# Fitting a helical minibinder to a DUF1642 protein

A protein surface that mixes nonpolar side chains with charged groups poses a chemical problem: a partner must displace water without stranding the polar atoms it covers. The DUF1642 domain-containing protein from Vagococcus fluvialis presented such a surface to a 79-residue minibinder of two helices. All structures and outcomes here were computed, and no affinity measurement supports them.

Target sequence: MRIDDENKVVVPDFVAEWYEKTNTSYILGKMLELLEKSDDKRIAEWRWSCKGRMNNGLGNSQEVIAKMMMFGYTIEQPKKYYWRKKKEYLAWFEDRSYTYLNFDKFNEKVMITNATGLKNFTVLFTETEAHDLLKGDFDKFEKVECE

Starting binder: SKEAAEFDKFLKKYKRFKKQKEEAKEEFRDFLKDVDEMLRRMPDDQRRDFEKEAQRTTRFFRDVLGIFGRMLDELAALL

Modelled complex:
């Protein structure tokens, strides 16, 4: 019976933050009232965005909060990708399989090489992480789905 | 056993939310009584705005009770 692990709802980090700060009573009815009345802009936008599945965004967000209380939650992770040079930016001598973004965690430096992912090397990055590491070169790279 | 502990955890959750549902039903009943009393004493020029707010609150209570029903059904299915 592994219900909590398999049935945990995935929520944005700001929803989890609001939930933990707000759920002091562990009373579902109170939590749903506070959700409806919240003036937090990110919470308001989130509960509105949830309506697409249920005709009523408030109703769908209410069910998410209830599931958070009942089964727990995990925080949504931004999707990570490989990042490699775009074809139009390859020199004639470059092997594309060696143009992937890497970060050496031990030496704290960026490297451009293959996507092998050695023990101390990170090879998967969110768009924000890749942008921060590549800086002005970011536009020369493309995301590649990991499988 | 781990299985017995997990069953007890779900049973406690079920009882907790069932109690909360009953409390919400009582609050809804009291709200409806208050609305009825207020409408009998309310001037005609204020009635429309009051009924609009009361309808919003009624919808909120119905949504809450619906969620309790579905949540309790999900917990019961595990028992």
């Amino acid at each position: 019976m592994r219900i909590d692990d398999e049935n945990k709802v995935v929520v944005p980090d700001f929803v989890a933050e609001w939930y933990e700060k707000t759920n002091t009573s562990y009373i579902l009815g109170k939590m749903l009232e506070l959700l409806e009345k919240s003036d937090d802009k990110r919470i308001a936008e989130w509960r509105w965005s949830c309506k697409g599945r249920m005709n009523n965004g408030l109703g769908n967000s209410q069910e998410v909060i209830a599931k958070m209380m009942m089964f727990g939650y995990t925080i949504e992770q931004p999707k990570k990708y490989y990042w490699r040079k775009k074809k139009e930016y390859l020199a004639w001598f470059e092997d594309r399989s060696y143009t992937y973004l890497n970060f050496d965690k031990f030496n704290e430096k960026v490297m451009i090489t293959n996507a092998t992912g050695l023990k101390n090397f990170t090879v998967l990055f969110t768009e924000t992480e890749a942008h921060d590491l590549l800086k002005g070169d970011f536009d020369k790279f493309e995301k590649v789905e990991c499988e | 056993s781990k299985e017995a502990a997990e069953f007890d955890k779900f049973l406690k959750k079920y009882k907790r939310f069932k109690k909360q549902k009953e409390e919400a039903k009582e609050e809804f009943r009291d709200f409806l009584k208050d609305v009825d009393e207020m409408l009998r004493r309310m001037p005609d020029d204020q009635r429309r705005d009051f009924e609009k707010e009361a309808q919003r609150t009624t919808r909120f209570f119905r949504d809450v009770l619906g969620i309790f029903g579905r949540m309790l059904d999900e917990l019961a299915a595990l028992l």

Residues belong to the binder unless assigned to the target. Each mutant was compared with the working design, the best sequence up to that point.

## Helix 2 and its surroundings

The mutant p.Val64Ser/p.Glu74Ile ranked far lower than the starting binder. On helix 2, Val64 had rested against target Leu32, while Glu74 had grazed target Lys67 and Phe71. One site became more polar and the other lost its charge, but the mutant could not be placed reliably, and neither change could be singled out.

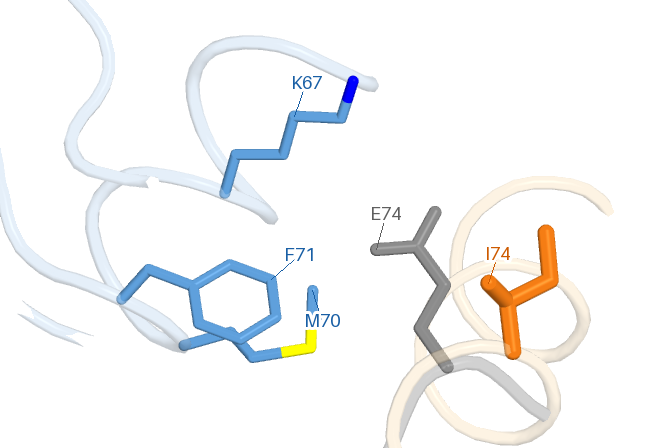
The p.Glu74Ile substitution is overlaid on the earlier pose, with the old side chain gray, the new one orange, and target Lys67, Met70 and Phe71 blue. Each close-up shows one of several predicted models, with close polar atoms joined by dashes; only those that persist from model to model count as bonds in the text.

Predicted affinity decreased with p.Pro43Ser/p.Met71Ile. Pro43, in the loop, had made no lasting target contact, whereas Met71 had lain against target Ala66 and Met70. Serine loosens a backbone and isoleucine is shorter and stiffer than methionine, so either might have mattered; the new contacts were uncertain.

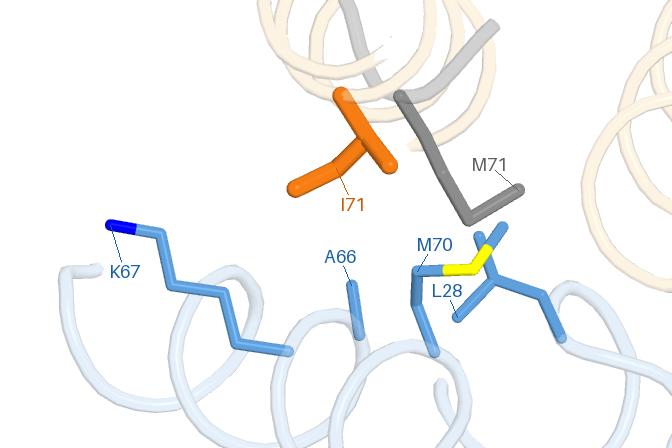
The p.Met71Ile substitution is shown with target Leu28, Ala66, Lys67 and Met70.

The pairing p.Val64Ser/p.Met71Ile was predicted to be severely damaging. It altered the side chains facing target Leu32, Ala66 and Met70, and no dependable binding geometry emerged. Changing two nonpolar contacts at once may have been too much for this background.

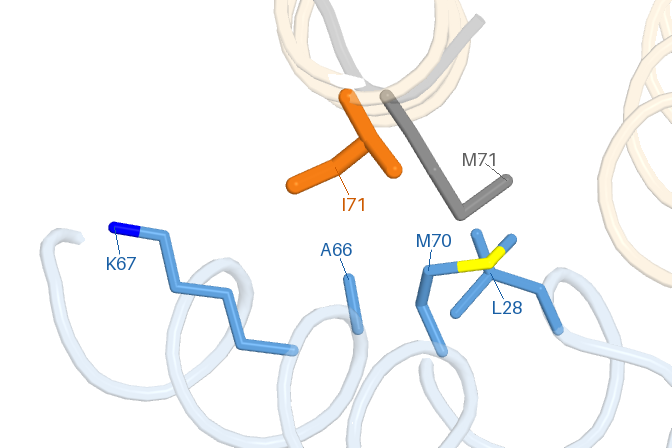
Target Leu28, Ala66, Lys67 and Met70 are drawn around p.Met71Ile.

By the score, p.Lys13Arg/p.Glu74Phe was greatly inferior. Lys13 on helix 1 had formed a salt bridge with target Asp4 and a hydrogen bond to the backbone of target Met70. Arginine kept the charge in a broader group, and phenylalanine replaced an acid at the rim. The complex was poorly defined, although two losses involving nonpolar residues at 74 hinted that glutamate suited that position.

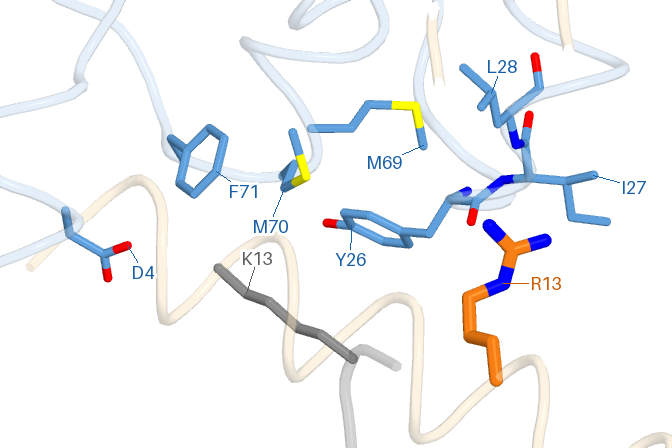
The p.Lys13Arg substitution is overlaid on the earlier pose near target Asp4, Met69 and Met70.

With p.Arg59Glu/p.Arg70Phe, predicted affinity decreased sharply. Arg59 had only brushed target Asn56, but Arg70 had formed a salt bridge with target Glu63. No trustworthy arrangement was found. Phenylalanine cannot pair with a carboxylate, a plausible cause that could not be separated from the charge reversal at 59.

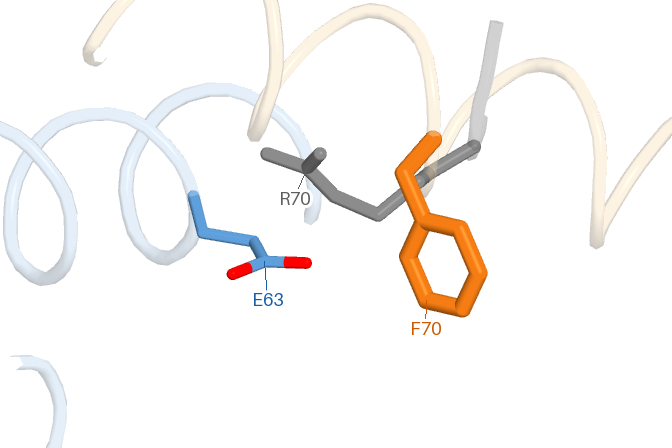
The p.Arg70Phe substitution is overlaid on the earlier pose beside target Glu63.

## The target's amino terminus and the middle of helix 2

The mutant p.Glu6Gln/p.Phe10Ala was predicted to be tolerated, ranking about level, and was not kept. Trimming Phe10 on helix 1 removed its contact with target Ile3, while Gln6 settled against that residue, which Glu6 had only skimmed. Either the ring was dispensable or glutamine compensated.

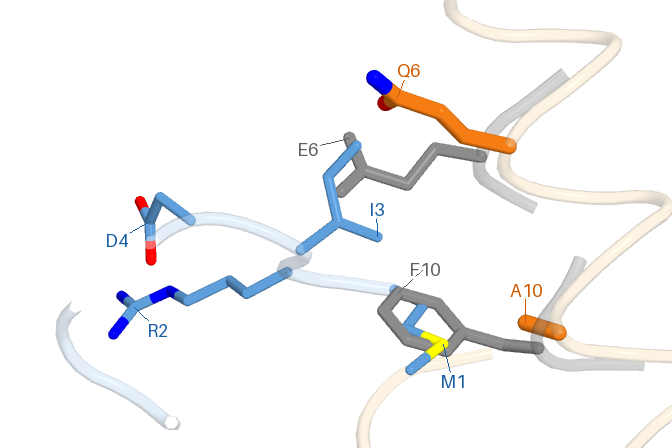
The p.Glu6Gln/p.Phe10Ala pair is shown with target Met1, Arg2, Ile3 and Asp4.

The mutant p.Phe10Val/p.Val64Ser ranked higher and became the working design. Where Phe10 had leaned on target Ile3, Val10 just reached target Met1, and Ser64 retained only a trace of the contact with target Leu32. These lighter contacts did not explain the gain. Serine at 64, present in two earlier losses, was evidently acceptable in this combination.

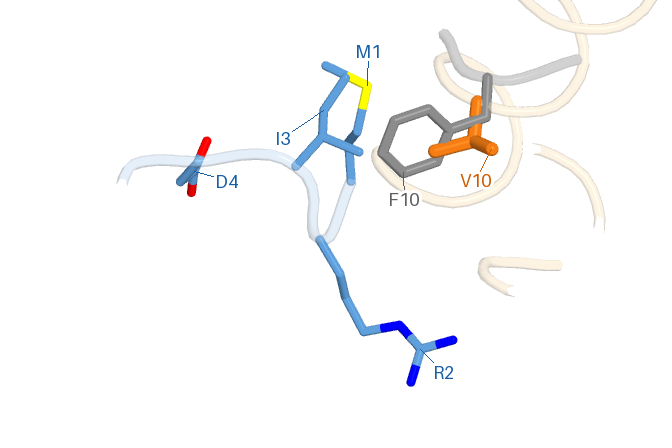
The p.Phe10Val substitution is shown with target Met1, Arg2, Ile3 and Asp4.

Introducing p.Glu6Met/p.Ile67Asn was expected to hurt greatly. Glu6 had scarcely met target Met1, whereas Ile67 had nestled against target Leu32 and Gln62. The mutant's placement was uncertain, but an amide beside leucine might have lost its water without finding enough hydrogen bonds in return.

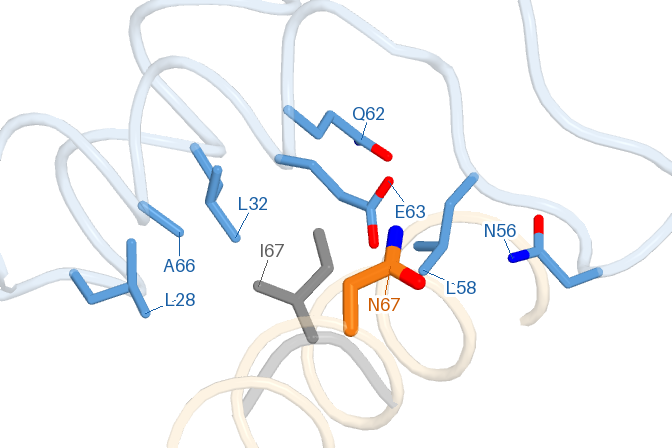
The p.Ile67Asn substitution is overlaid on the earlier pose near target Leu28, Leu32, Gln62 and Ala66.

## Around target Leu28, Gly29 and Met70

The single substitution p.Ala24Phe increased predicted affinity and was carried forward. Ala24 on helix 1 had made no persistent contact, but phenylalanine reached target Gly29. Glycine has no side chain and leaves the helix backbone accessible, so the ring probably covered a surface beyond alanine's reach.

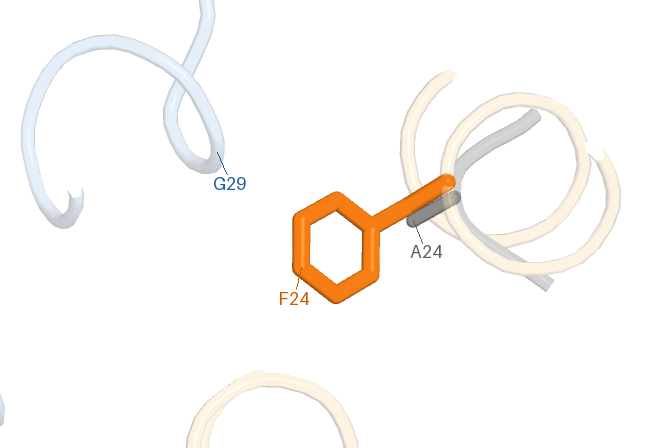
The p.Ala24Phe substitution is shown beside target Gly29.

For p.Lys13Glu/p.Phe68Val, the ranking was far lower. Lys13 had lain along target Met70 and hydrogen-bonded to its backbone, while Phe68 on helix 2 had covered target Leu28 and Gly29. Glutamate cannot donate that bond, and valine fills much less space than phenylalanine. Either could have explained why no convincing complex emerged.

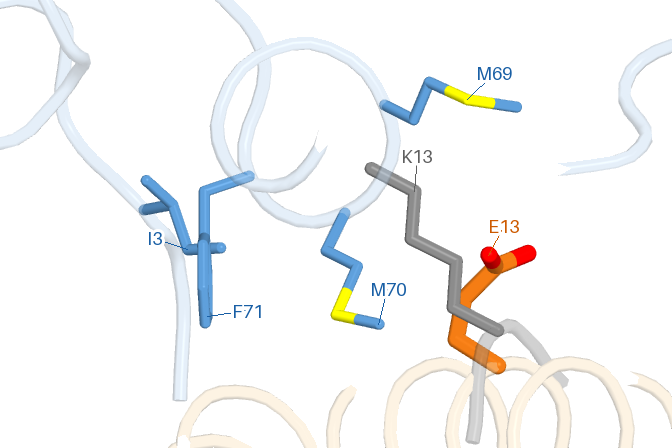
The p.Lys13Glu substitution is shown with target Ile3, Met69, Met70 and Phe71.

The mutant p.Phe17Leu/p.Met38Glu was superior by the score, and both substitutions entered the working design. On helix 1, Leu17 kept phenylalanine's contacts with target Leu28 and Met70 but gave up target Met69; Leu75 also parted from target Met70. Position 38 had no regular target contact before or after. Leucine may have fitted more easily, or glutamate may have acted indirectly, but the contacts did not settle the matter.

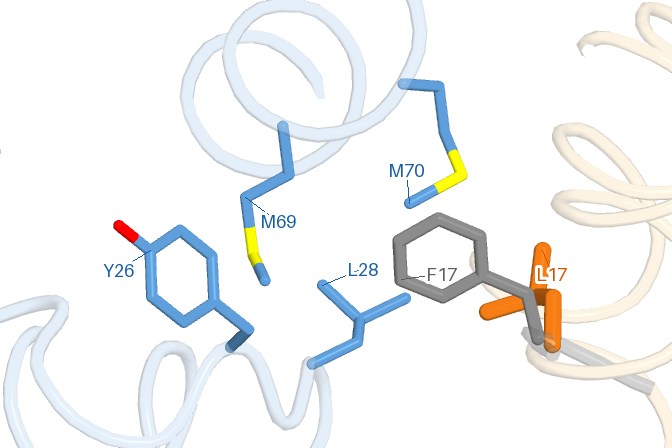
The p.Phe17Leu substitution is shown with target Tyr26, Leu28, Met69 and Met70.

## Along target Gln62 and Glu63

Predicted affinity was essentially unchanged by p.Arg70Lys, which was not adopted. Lysine preserved both the close contact and the salt bridge with target Glu63, which now touched Ile67 in place of Met71. Positive charge thus seemed more important at 70 than the group carrying it.

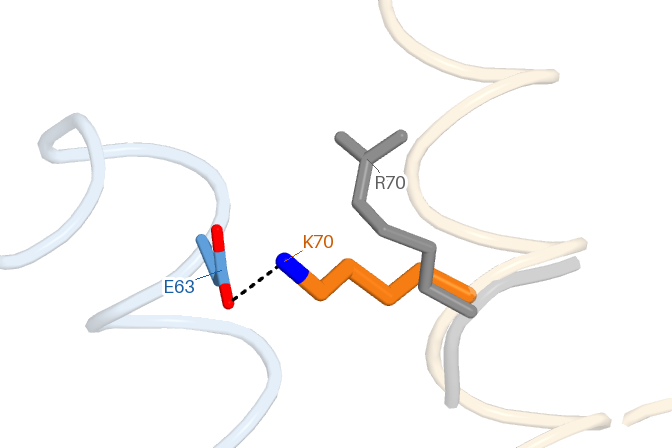
The p.Arg70Lys substitution is shown beside target Glu63.

The combination p.Ile67Thr/p.Met71Ile ranked alongside the working design without replacing it. Thr67 lost the contact with target Leu32 but stayed against target Gln62 and hydrogen-bonded to it; Ser64 gained such a bond too. Ile71 retained target Ala66, Lys67 and Met70 while releasing target Glu63. Elsewhere, Lys9 gained contact with target Ile3 and a salt bridge with target Asp4, and Leu78 left target Phe71. New polar bonds may have offset lost packing, and the effect of isoleucine at 71 appeared to depend on context.

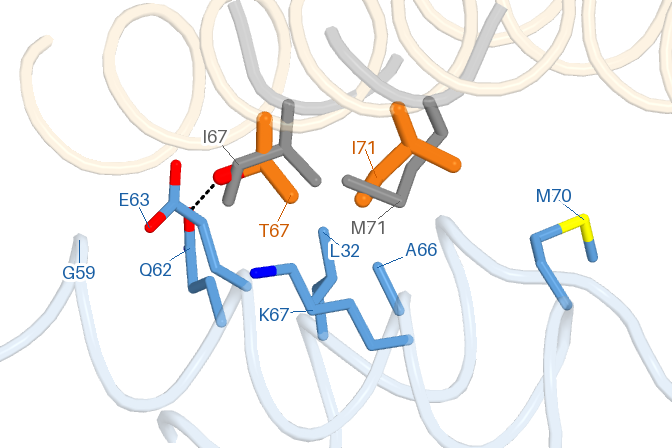
The p.Ile67Thr/p.Met71Ile pair is shown with target Leu32, Gln62, Glu63, Ala66, Lys67 and Met70.

By the score, p.Phe7Arg/p.Arg70Lys was about equivalent, and the working design stood. Both phenylalanine and arginine at 7 merely grazed target Met1, suggesting little chemical preference there. Lys70 again paired with target Glu63, which again exchanged Met71 for Ile67, and Leu78 picked up target Met1.

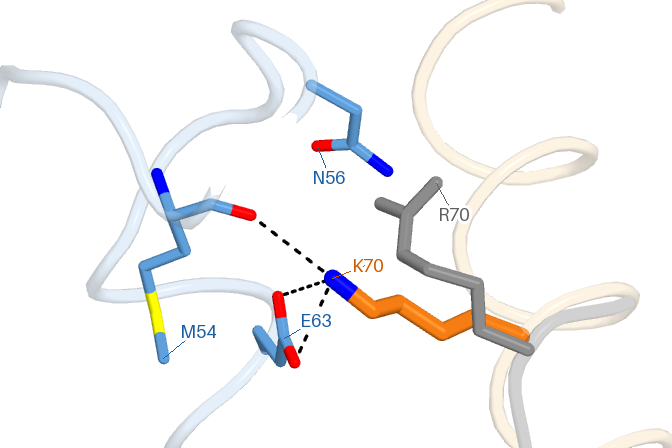
Target Met54, Asn56 and Glu63 are drawn around p.Arg70Lys.

The mutant p.Phe7Asn/p.Ile67Asn was predicted to be highly damaging. Phe7 had been marginal at target Met1, while Ile67 had sat against target Leu32 and Gln62; the new contacts could not be assigned reliably. Suspicion fell on Asn67, shared by two large losses though never tested alone. Unlike isoleucine and threonine, asparagine lacks a branched beta carbon and a methyl group.

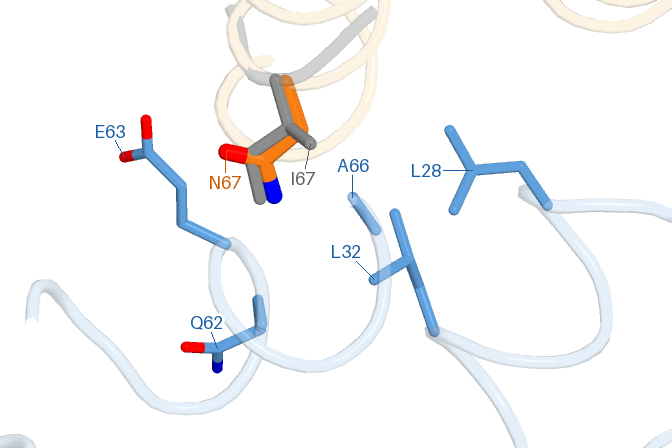
The p.Ile67Asn substitution is overlaid on the earlier pose among target Leu28, Leu32, Gln62, Glu63 and Ala66.

## The ends of the helix 1 contact surface

The substitutions p.Phe24Tyr/p.Leu79Ile were expected neither to help nor to hurt, and were left behind. Tyrosine covered target Gly29 as phenylalanine had, consistent with the ring providing the contact and the hydroxyl adding little. Neither side chain at the terminal position 79 engaged the target consistently.

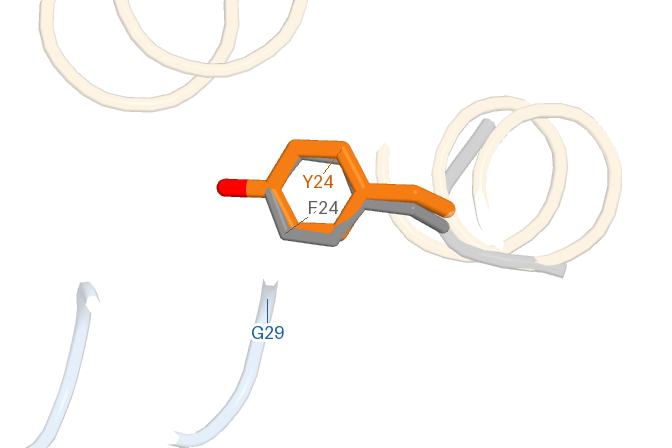
The p.Phe24Tyr substitution is shown beside target Gly29.

With p.Glu6Phe/p.Lys9Ile, predicted affinity stayed about the same, so the working design was retained. Glu6 had rested against target Arg2, whereas Phe6 met target Ile3; position 9 had no stable contact in either form. The new nonpolar pairing may simply have replaced a contact of similar worth.

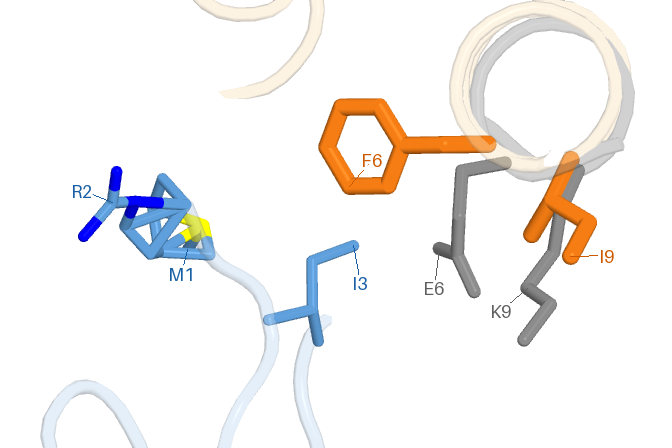
The p.Glu6Phe/p.Lys9Ile pair is shown with target Met1, Arg2 and Ile3.

## The whole interface

The best design carried p.Phe10Val/p.Phe17Leu/p.Ala24Phe/p.Met38Glu/p.Val64Ser. It ranked far higher than the starting binder, and its interface was predicted with confidence.

Final binder: SKEAAEFDKVLKKYKRLKKQKEEFKEEFRDFLKDVDEELRRMPDDQRRDFEKEAQRTTRFFRDSLGIFGRMLDELAALL

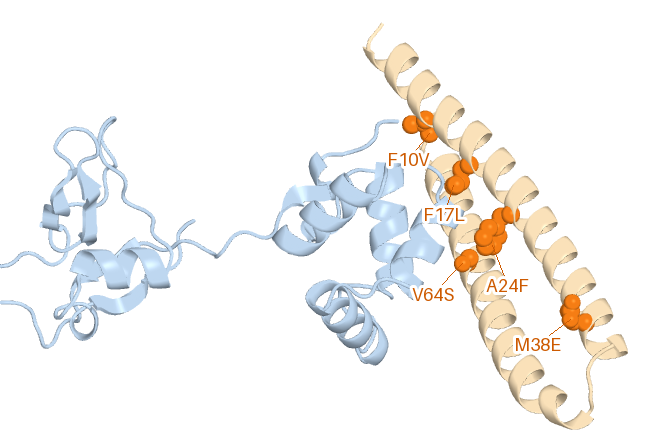
The final complex is shown with the target pale blue, the binder pale orange, and side chains that differ from the start as orange spheres.

The predictions favored a nonpolar face spread across both helices. Leu17, Phe68 and Met71 together covered target Leu28, Ala66 and Met70, and Phe60 and Ile67 met target Leu32. Leu75 and Leu78, neither of them varied, lay against target Phe71. An aromatic ring at 24, over target Gly29, gave the only gain traceable to one substitution.

Around this face, the favored polar groups were lysine at 13 for the backbone of target Met70 and either arginine or lysine at 70 for target Glu63. Gln20, also never varied, hydrogen-bonded to the backbone of target Tyr26 and Leu28. Positions 6, 7, 9 and 10 accepted varied chemistry.

The predictions disfavored mutants with asparagine at 67, arginine or glutamate at 13, valine at 68, phenylalanine at 70 together with glutamate at 59, or a nonpolar residue at 74. Each warning came from paired substitutions and remained an inference, since serine at 64 and isoleucine at 71 showed how differently one side chain could fare in different company.